# Designing an antibody against a bacterial single-stranded DNA-binding protein

The target is a bacterial single-stranded DNA-binding protein, which coats exposed DNA during replication and repair. The site comprises two strands, the loop joining them and a nearby helix.

Target sequence: MRPVKKVSQKSGGKTMVSVNRVILAGNLASDPQLKETSNGKTLTTFPVAVNKQWRSQDGEKHKETAYFRIVVWNATAETCARYLKKGGAVLVEGRLQTRSYKNSDGQTQYITQVVGDQVTFLNKPSASRSSQDEEPAIM

Starting antibody Fv: VH: QVQLVQSGAEVKKPGSSVKVSCKASGGKSSLFYLSWVRQAPGQGLEWMGGIRAIFDKTNYAQKFQGRVTITADESTSTAYMELSSLRSEDTAVYYCARANADIGGLGLFYWGRGTLVTVSS VL: DIQMTQSPSTLSASVGDRVTITCRASEGDDSSFAWYQQKPGKAPKLLIYKASTLQSGVPSRFSGSRSGTEFTLTISSLQPDDFATYYCQQYYNGILTFGGGTKVEIK

Predicted starting complex, target first:
Amino acid sequence: MRPVKKVSQKSGGKTMVSVNRVILAGNLASDPQLKETSNGKTLTTFPVAVNKQWRSQDGEKHKETAYFRIVVWNATAETCARYLKKGGAVLVEGRLQTRSYKNSDGQTQYITQVVGDQVTFLNKPSASRSSQDEEPAIM
Amino acid sequence: QVQLVQSGAEVKKPGSSVKVSCKASGGKSSLFYLSWVRQAPGQGLEWMGGIRAIFDKTNYAQKFQGRVTITADESTSTAYMELSSLRSEDTAVYYCARANADIGGLGLFYWGRGTLVTVSS
Amino acid sequence: DIQMTQSPSTLSASVGDRVTITCRASEGDDSSFAWYQQKPGKAPKLLIYKASTLQSGVPSRFSGSRSGTEFTLTISSLQPDDFATYYCQQYYNGILTFGGGTKVEIK
Repeated sequence: MRPVKKVSQKSGGKTMVSVNRVILAGNLASDPQLKETSNGKTLTTFPVAVNKQWRSQDGEKHKETAYFRIVVWNATAETCARYLKKGGAVLVEGRLQTRSYKNSDGQTQYITQVVGDQVTFLNKPSASRSSQDEEPAIM
Repeated sequence: QVQLVQSGAEVKKPGSSVKVSCKASGGKSSLFYLSWVRQAPGQGLEWMGGIRAIFDKTNYAQKFQGRVTITADESTSTAYMELSSLRSEDTAVYYCARANADIGGLGLFYWGRGTLVTVSS
Repeated sequence: DIQMTQSPSTLSASVGDRVTITCRASEGDDSSFAWYQQKPGKAPKLLIYKASTLQSGVPSRFSGSRSGTEFTLTISSLQPDDFATYYCQQYYNGILTFGGGTKVEIK
């Protein structure tokens, strides 16, 4: 028998144990940026701000904001670039991706980003949708 | 499924122009990335150019630069290819073909049936 | 434009033969590479995209592979329906290029 983490290469099943799931919701911190690669792939990147709020015992409100770089590909990239703007609300379902690059001093640096497999528009635009019960778009 | 419906066969005189249409219907109606590919009798496939509407960008094969114009009307999901200054060697079947937006890369998943253009005096 | 060399231009084979068609590309990666089958009087049909991924409905006897700048289409056991012309295709920096084609004929 192979080790448990091995959920391995058998008929109808796989023995590799691997989970990489990210789910987050927040607001775009800037407009999305659409690009084409030399090999014809389309990508869009945008930062998502995710807030956490709580009250201390003296009633003081506290806020912490984290920013996550989202990368989406292909049809999702084009939809996001077309319809999202700074401030827009999204639910992103995807996975973490670590990339490396060398800085100007030749040192290897690491950056972690979220590859968005699905992006759901949670919005409403803050003004035009306050009077309507509209469902978020699913992409 | 996406279907690409092309305009009918044409007979043209040398020196004139032809404009072939390609309408996308069914499934996703977006043109996304659409290419024009021709094939002369007994010959291979020859890419003429393509349009990526979201980038407002059209690219042409060097051989056709200056003679071909590719346009698109997203409201009708229709692309057009116009070839000017026709010569007898432009006699060919002209295909429109579209990539798949969900997959990436520019493999041509959907093809029209082709439009025969005959150039003769 | 990109140089694309497809070989052979014509190939004679019998049913059951293993058939190999090769394209050499100067640029791009697997995601930019595809193979097509065309029968007389018909539009081309996509067989393989991303160099090695079979399109839906394509028989498993078809396969694609890459070694360096060389891309290969293989038919493991040629069938009567496979006598046709095959084209490779690549996209790079706005330009789409077809190989010259390989006509697979009955021996």

All structures here are computed, and every reported change in binding comes from calculation rather than experiment.

Antibody residues are marked HC (heavy chain) or LC (light chain) and numbered sequentially along each chain; unmarked residues belong to the target. The strands and loop span Leu34 to Thr42, while Asn74 leads into the helix carrying Ala75, Glu78, Ala81 and Arg82. Each variant is compared with the parent sequence, the best design so far.

## 1. What do HC F32P and LC D29I do together?

Predicted affinity is lower, and the variant has no reliable pose. In the parent, HC Phe32 rests against Glu78, and LC Asp29 hydrogen-bonds to Asn39. Isoleucine's side chain cannot form such a bond, a plausible cost, although the two mutations are not separated here.

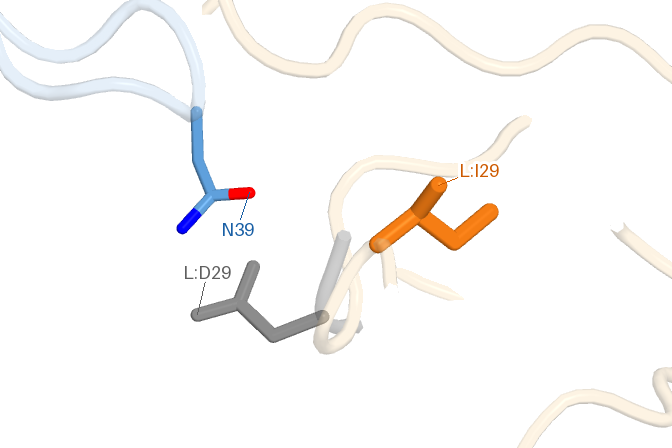
LC D29I near Asn39, overlaid on the parent's pose, with the old side chain gray, the new one orange and target residues blue. Each close-up shows one of several predicted models, with close polar atoms joined by dashes; the discussion ignores those that don't recur across predictions.

## 2. How does HC R52G fare with HC I103V?

This pair lowers predicted affinity and leaves the pose uncertain. HC Arg52, in CDR-H2, forms a salt bridge with Glu36 and hydrogen bonds to Thr42 and the Gly40 backbone. Glycine has no side chain to supply these. HC Ile103 has no steady contact, making the missing arginine the likelier cause.

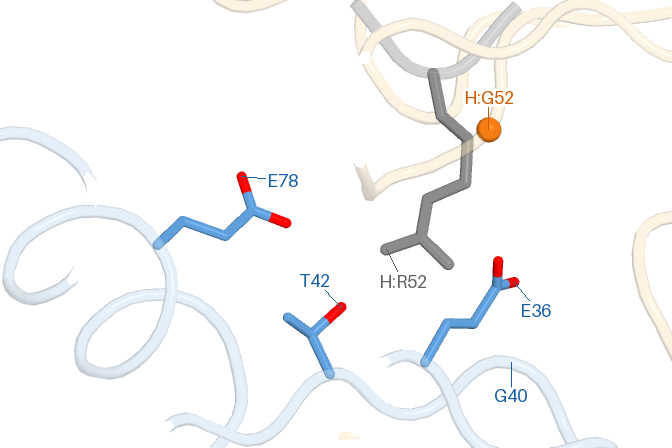
HC R52G overlaid on the parent's pose, with Glu36, Gly40, Thr42 and Glu78.

## 3. What happens with HC F32P, D102E and I103V?

Predicted affinity rises, and this variant becomes the parent sequence. In CDR-H3, the longer HC Glu102 packs against Ala75, which aspartate only grazed, and HC Val103 just reaches Asn74. HC Pro32 keeps little of the Glu78 contact, while LC Ser32 gains a hydrogen bond to the Asn39 backbone. A closer fit at the helix's start may help, but no single mutation can take the credit.

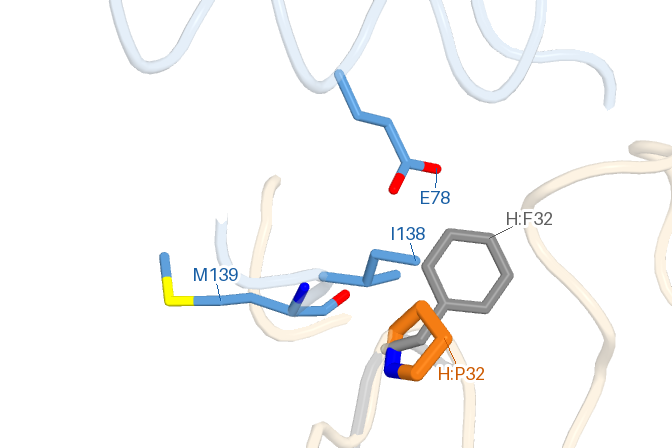
HC F32P with Glu78, Ile138 and Met139, the old binder overlaid on the new pose.

## 4. What follows from HC F55Y, HC G104Q and LC N93Y?

Predicted affinity is much lower, with no dependable pose. In the parent, HC Phe55 lies across Leu34, Lys35, Glu36 and Thr42, HC Gly104 brushes Asn74, and LC Asn93 makes a backbone hydrogen bond with Ser38. All three replacements are larger, so crowding is a reasonable guess.

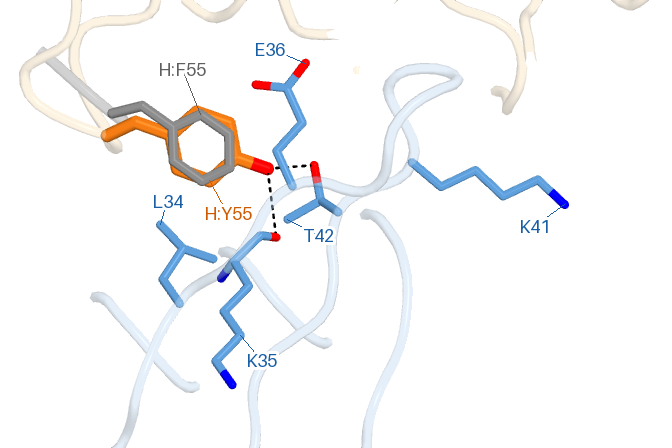
HC F55Y beside Leu34, Lys35, Glu36, Lys41 and Thr42.

## 5. What is the effect of LC Y92S?

The variant has lower predicted affinity. The tyrosine ring in CDR-L3 packs against Ser38, which the small serine scarcely reaches. LC Ser31 gains a hydrogen bond to Asn39 but leaves Lys41, and LC Asp29 loses its backbone bond to Asn39. The ring probably helps seat the light chain on this loop.

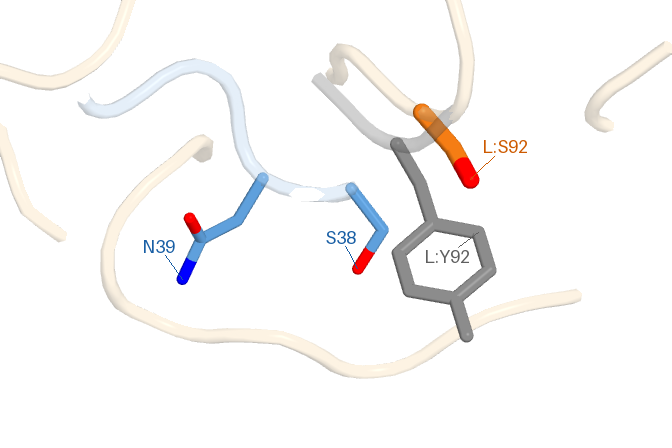
LC Y92S beside Ser38 and Asn39.

## 6. How does HC P32Y compare?

Predicted affinity drops. Tyrosine packs against Glu78 more fully than proline does, but the pose shifts. HC Ala101 loses its backbone hydrogen bond with Ala75, and LC Ser32 trades its hydrogen bond to Asn39 for simple packing. The local gain in CDR-H1 seems to cost more elsewhere.

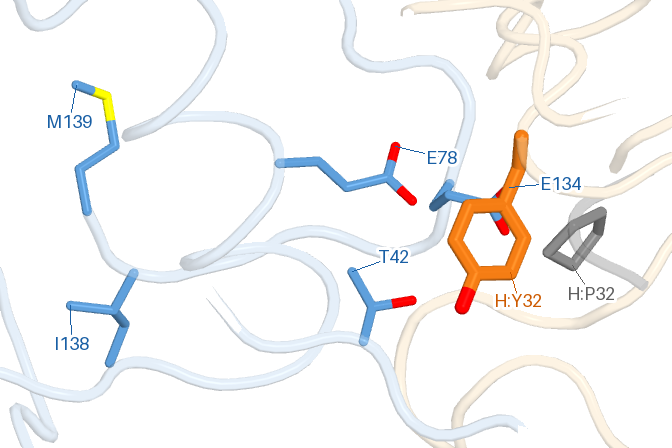
HC P32Y with Thr42, Glu78, Glu134, Ile138 and Met139.

## 7. What comes of HC L31T, Y33L and R52T?

The result is far lower predicted affinity and no trustworthy pose. Neither HC Leu31 nor HC Tyr33 contacts the target steadily, though both may shape CDR-H1. Threonine is short and uncharged, so it cannot reproduce the salt bridge from HC Arg52 to Glu36. This again points to the arginine without isolating it.

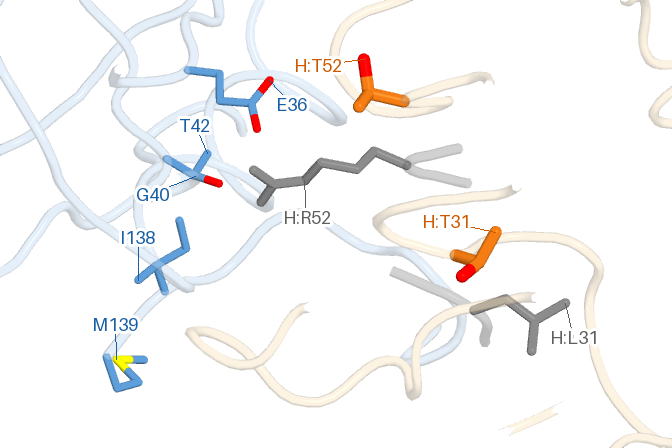
HC R52T and L31T with Glu36, Gly40, Thr42, Ile138 and Met139.

## 8. What does HC F55L change?

Predicted affinity is higher, so the mutation joins the parent sequence. Leucine still covers Leu34, Lys35 and Glu36, but gives up phenylalanine's contact with Thr42. HC Arg52 now packs against Thr42 instead of hydrogen-bonding to it, and adds a salt bridge with Glu78. The smaller hydrophobic side chain may let the arginine settle between both glutamates.

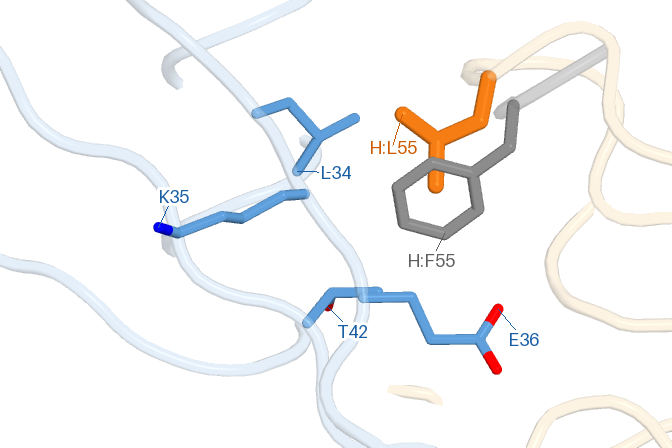
HC F55L beside Leu34, Lys35, Glu36 and Thr42.

## 9. How do HC P32I, LC S32R and LC Y91V fare?

Together they sharply lower predicted affinity, and no convincing pose emerges. LC Tyr91 hydrogen-bonds to Glu36 and packs against Glu36, Asn39 and Gly40; valine lacks both its hydroxyl and its reach. The other mutations add bulk where the parent only lightly touches Glu78 and Asn39. Any of the three could contribute.

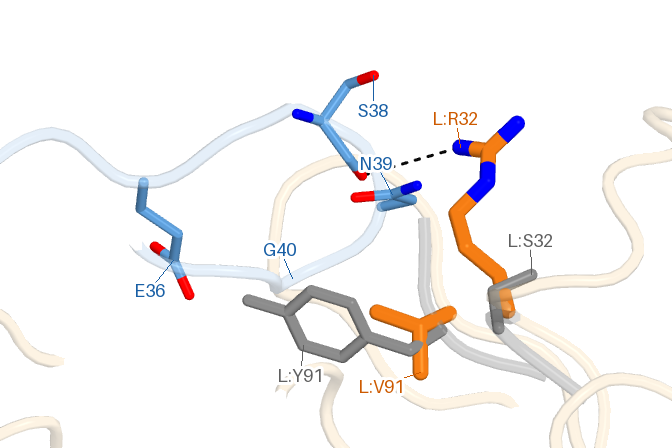
LC Y91V and S32R with Glu36, Ser38, Asn39 and Gly40.

## 10. What about HC A99N alone?

Predicted affinity is essentially unchanged, and the parent sequence stays. Neither alanine nor asparagine at this CDR-H3 position makes steady contact with the target, so the added amide has no evident partner there.

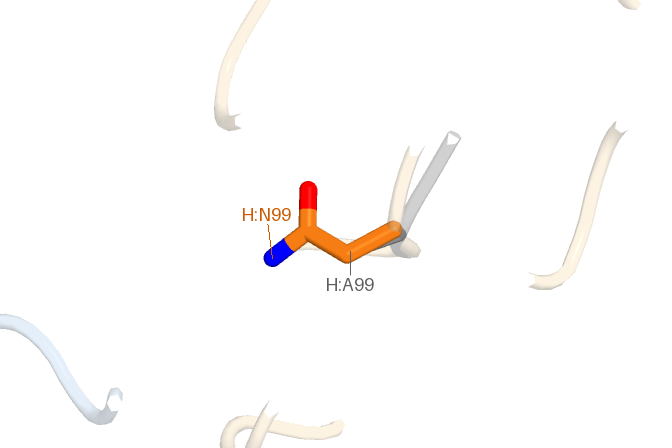
HC A99N, with no target residue near enough to draw.

## 11. What do HC A101S and LC D30G do?

Predicted affinity holds about level, and neither mutation is kept. HC Ser101 preserves alanine's packing and backbone hydrogen bond with Ala75, as suits a similarly small residue. LC position 30 has no steady contact either way. LC Tyr92 picks up packing against Asn39 without apparent benefit.

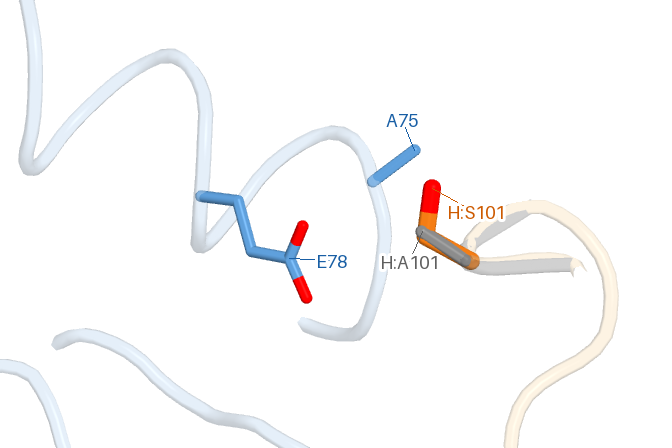
HC A101S with Ala75 and Glu78, the old binder overlaid on the new pose.

## 12. What happens when HC A53P accompanies HC A99N?

The pair gives higher predicted affinity, and both mutations enter the parent sequence. Neither position touches the target steadily, before or after, so contacts do not explain the gain. Since HC A99N alone was neutral, the proline or the combination is implicated. Proline might stiffen CDR-H2 between HC Arg52 and HC Ile54.

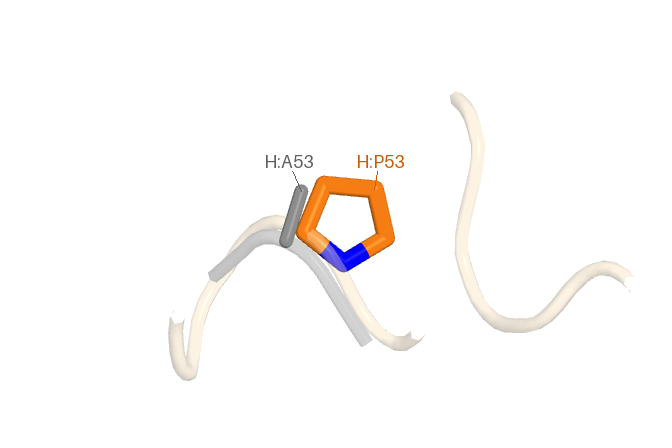
HC A53P, with no target residue within drawing range.

## 13. How does HC P32S combine with HC G104Q?

Predicted affinity falls steeply. HC Ser32 makes a hydrogen bond to Glu78, which proline only skimmed, and HC Gln104 packs against Lys41 and Asn74, while LC Ser31 loses Lys41. New contacts need not be favorable overall: the glutamine may intrude, or CDR-H1 may miss its rigid proline.

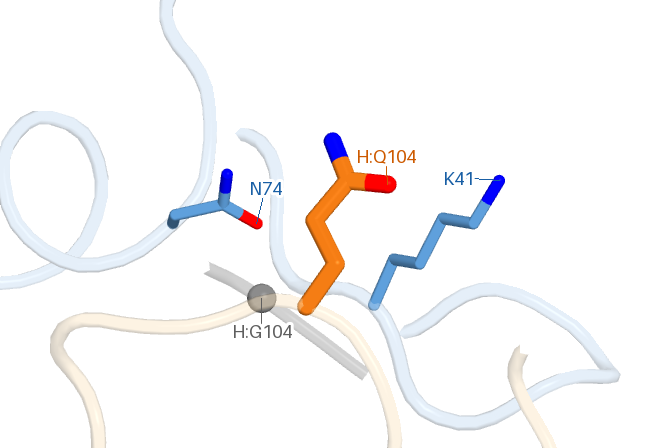
HC G104Q beside Lys41 and Asn74.

## 14. What results from HC P32V, HC K57R and LC Y92G?

This variant's predicted affinity is much lower. HC Val32 grazes Glu78 as proline did, and HC Arg57 retains lysine's salt bridge with Glu36. LC Gly92, however, loses most of the Ser38 contact. LC Asp29 and LC Ser32 each lose a hydrogen bond to Asn39, and LC Ser31 swaps Lys41 for a bond to Asn39. The resemblance to LC Y92S makes the missing ring a suspect.

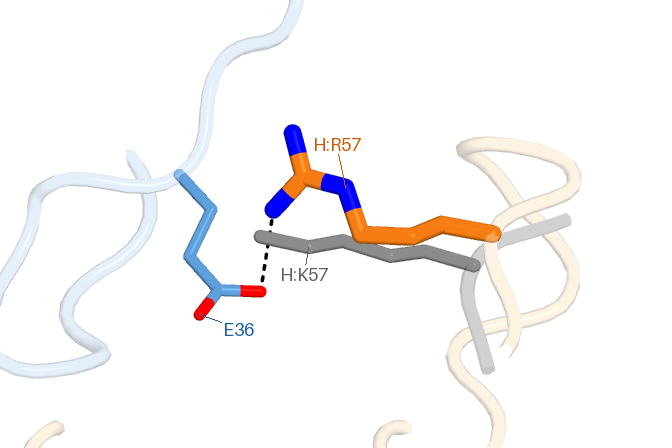
HC K57R beside Glu36.

## 15. What is the outcome of HC A101L, HC G104A and LC N93T?

Predicted affinity is far lower, and the pose cannot be placed with confidence. In the parent, HC Ala101 and LC Asn93 bond backbone to backbone with Ala75 and Ser38, respectively. Such bonds need close approach, which bulky leucine or branched threonine could hinder. HC G104A also adds a methyl near Asn74, so the cause remains open.

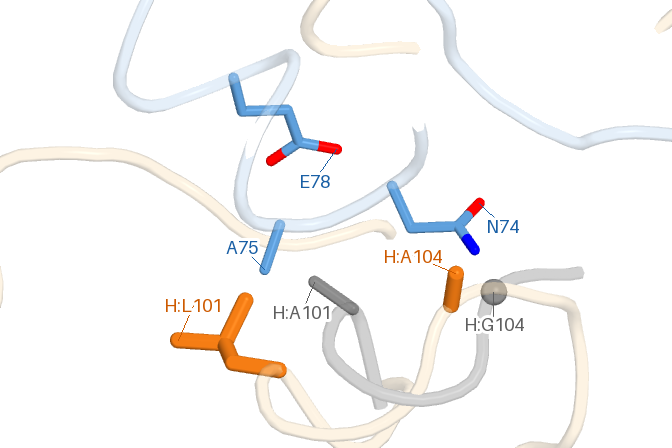
HC A101L and G104A overlaid on the parent's pose, with Asn74, Ala75 and Glu78.

## 16. What does HC G104A do by itself?

It lowers predicted affinity greatly. Where glycine brushed Asn74, alanine packs against Lys41. HC Leu55 loses Lys35, and LC Asp29 loses both hydrogen bonds to Asn39, which new bonds from LC Asp30 to Ser38 apparently cannot offset. CDR-H3 may need glycine's small size or backbone freedom here, which also fits the variants containing HC G104Q.

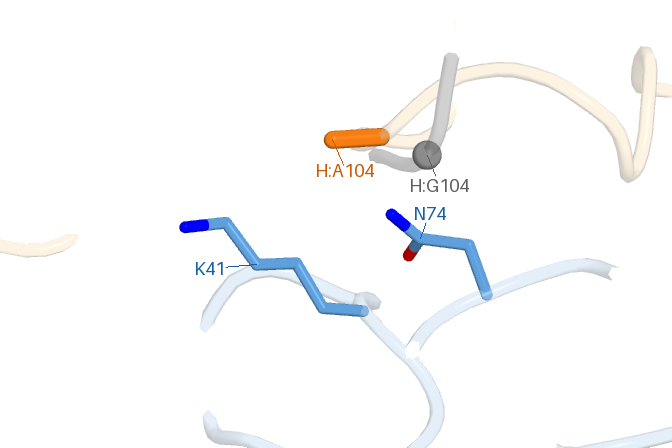
HC G104A beside Lys41 and Asn74.

## 17. How does HC I54P fare?

A large fall in predicted affinity follows. Isoleucine packs against Leu34, Glu78 and Arg82, spanning strand and helix, whereas proline only grazes Leu34 and Arg82. The light chain also loses packing on Lys41 and a hydrogen bond to Asn39. Proline probably fills this space poorly and may distort CDR-H2.

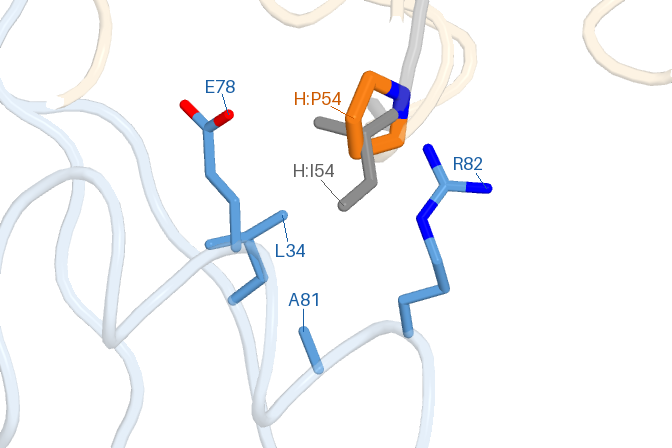
HC I54P with Leu34, Glu78, Ala81 and Arg82.

## What this target wants from a binder

The best design is variant 12, carrying HC F32P, A53P, F55L, A99N, D102E and I103V with an unchanged light chain. Its predicted affinity is far higher than the starting antibody's, and its modelled interface is moderately confident.

Final sequence: VH: QVQLVQSGAEVKKPGSSVKVSCKASGGKSSLPYLSWVRQAPGQGLEWMGGIRPILDKTNYAQKFQGRVTITADESTSTAYMELSSLRSEDTAVYYCARNNAEVGGLGLFYWGRGTLVTVSS VL: DIQMTQSPSTLSASVGDRVTITCRASEGDDSSFAWYQQKPGKAPKLLIYKASTLQSGVPSRFSGSRSGTEFTLTISSLQPDDFATYYCQQYYNGILTFGGGTKVEIK

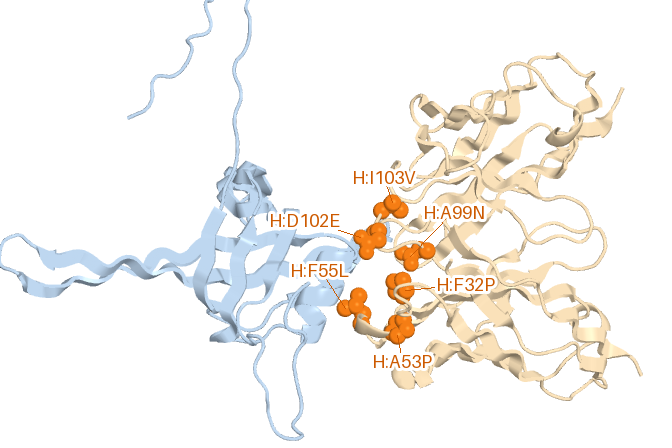
The final complex, with the target pale blue, the binder pale orange and side chains that differ from the start as orange spheres.

The predictions favor positive charge facing the target's glutamates: HC Arg52 pairs with Glu36 and Glu78, and HC Lys57 with Glu36. Framework HC Glu74 answers Arg82, though it was never varied. Around Leu34, they favor aliphatic side chains, namely HC Ile54 and HC Leu55, with HC Pro53 behind them.

At the helix's start, they favor a small residue at HC 101, whose backbone bonds to Ala75, and glycine at HC 104. Along the Ser38 to Gly40 loop, they favor the rings of LC Tyr91 and LC Tyr92, with hydrogen bonds from LC Asp29, LC Ser32 and LC Asn93. Of these light-chain positions, only LC 92 was tested alone.

The clearest changes to avoid are a side chain at HC 104, proline at HC 54, tyrosine at HC 32 and shrinking LC Tyr92. Both variants lacking HC Arg52 also have lower predicted affinity. Throughout, the predictions favor preserving the existing hydrogen-bond network over adding a contact that disturbs it.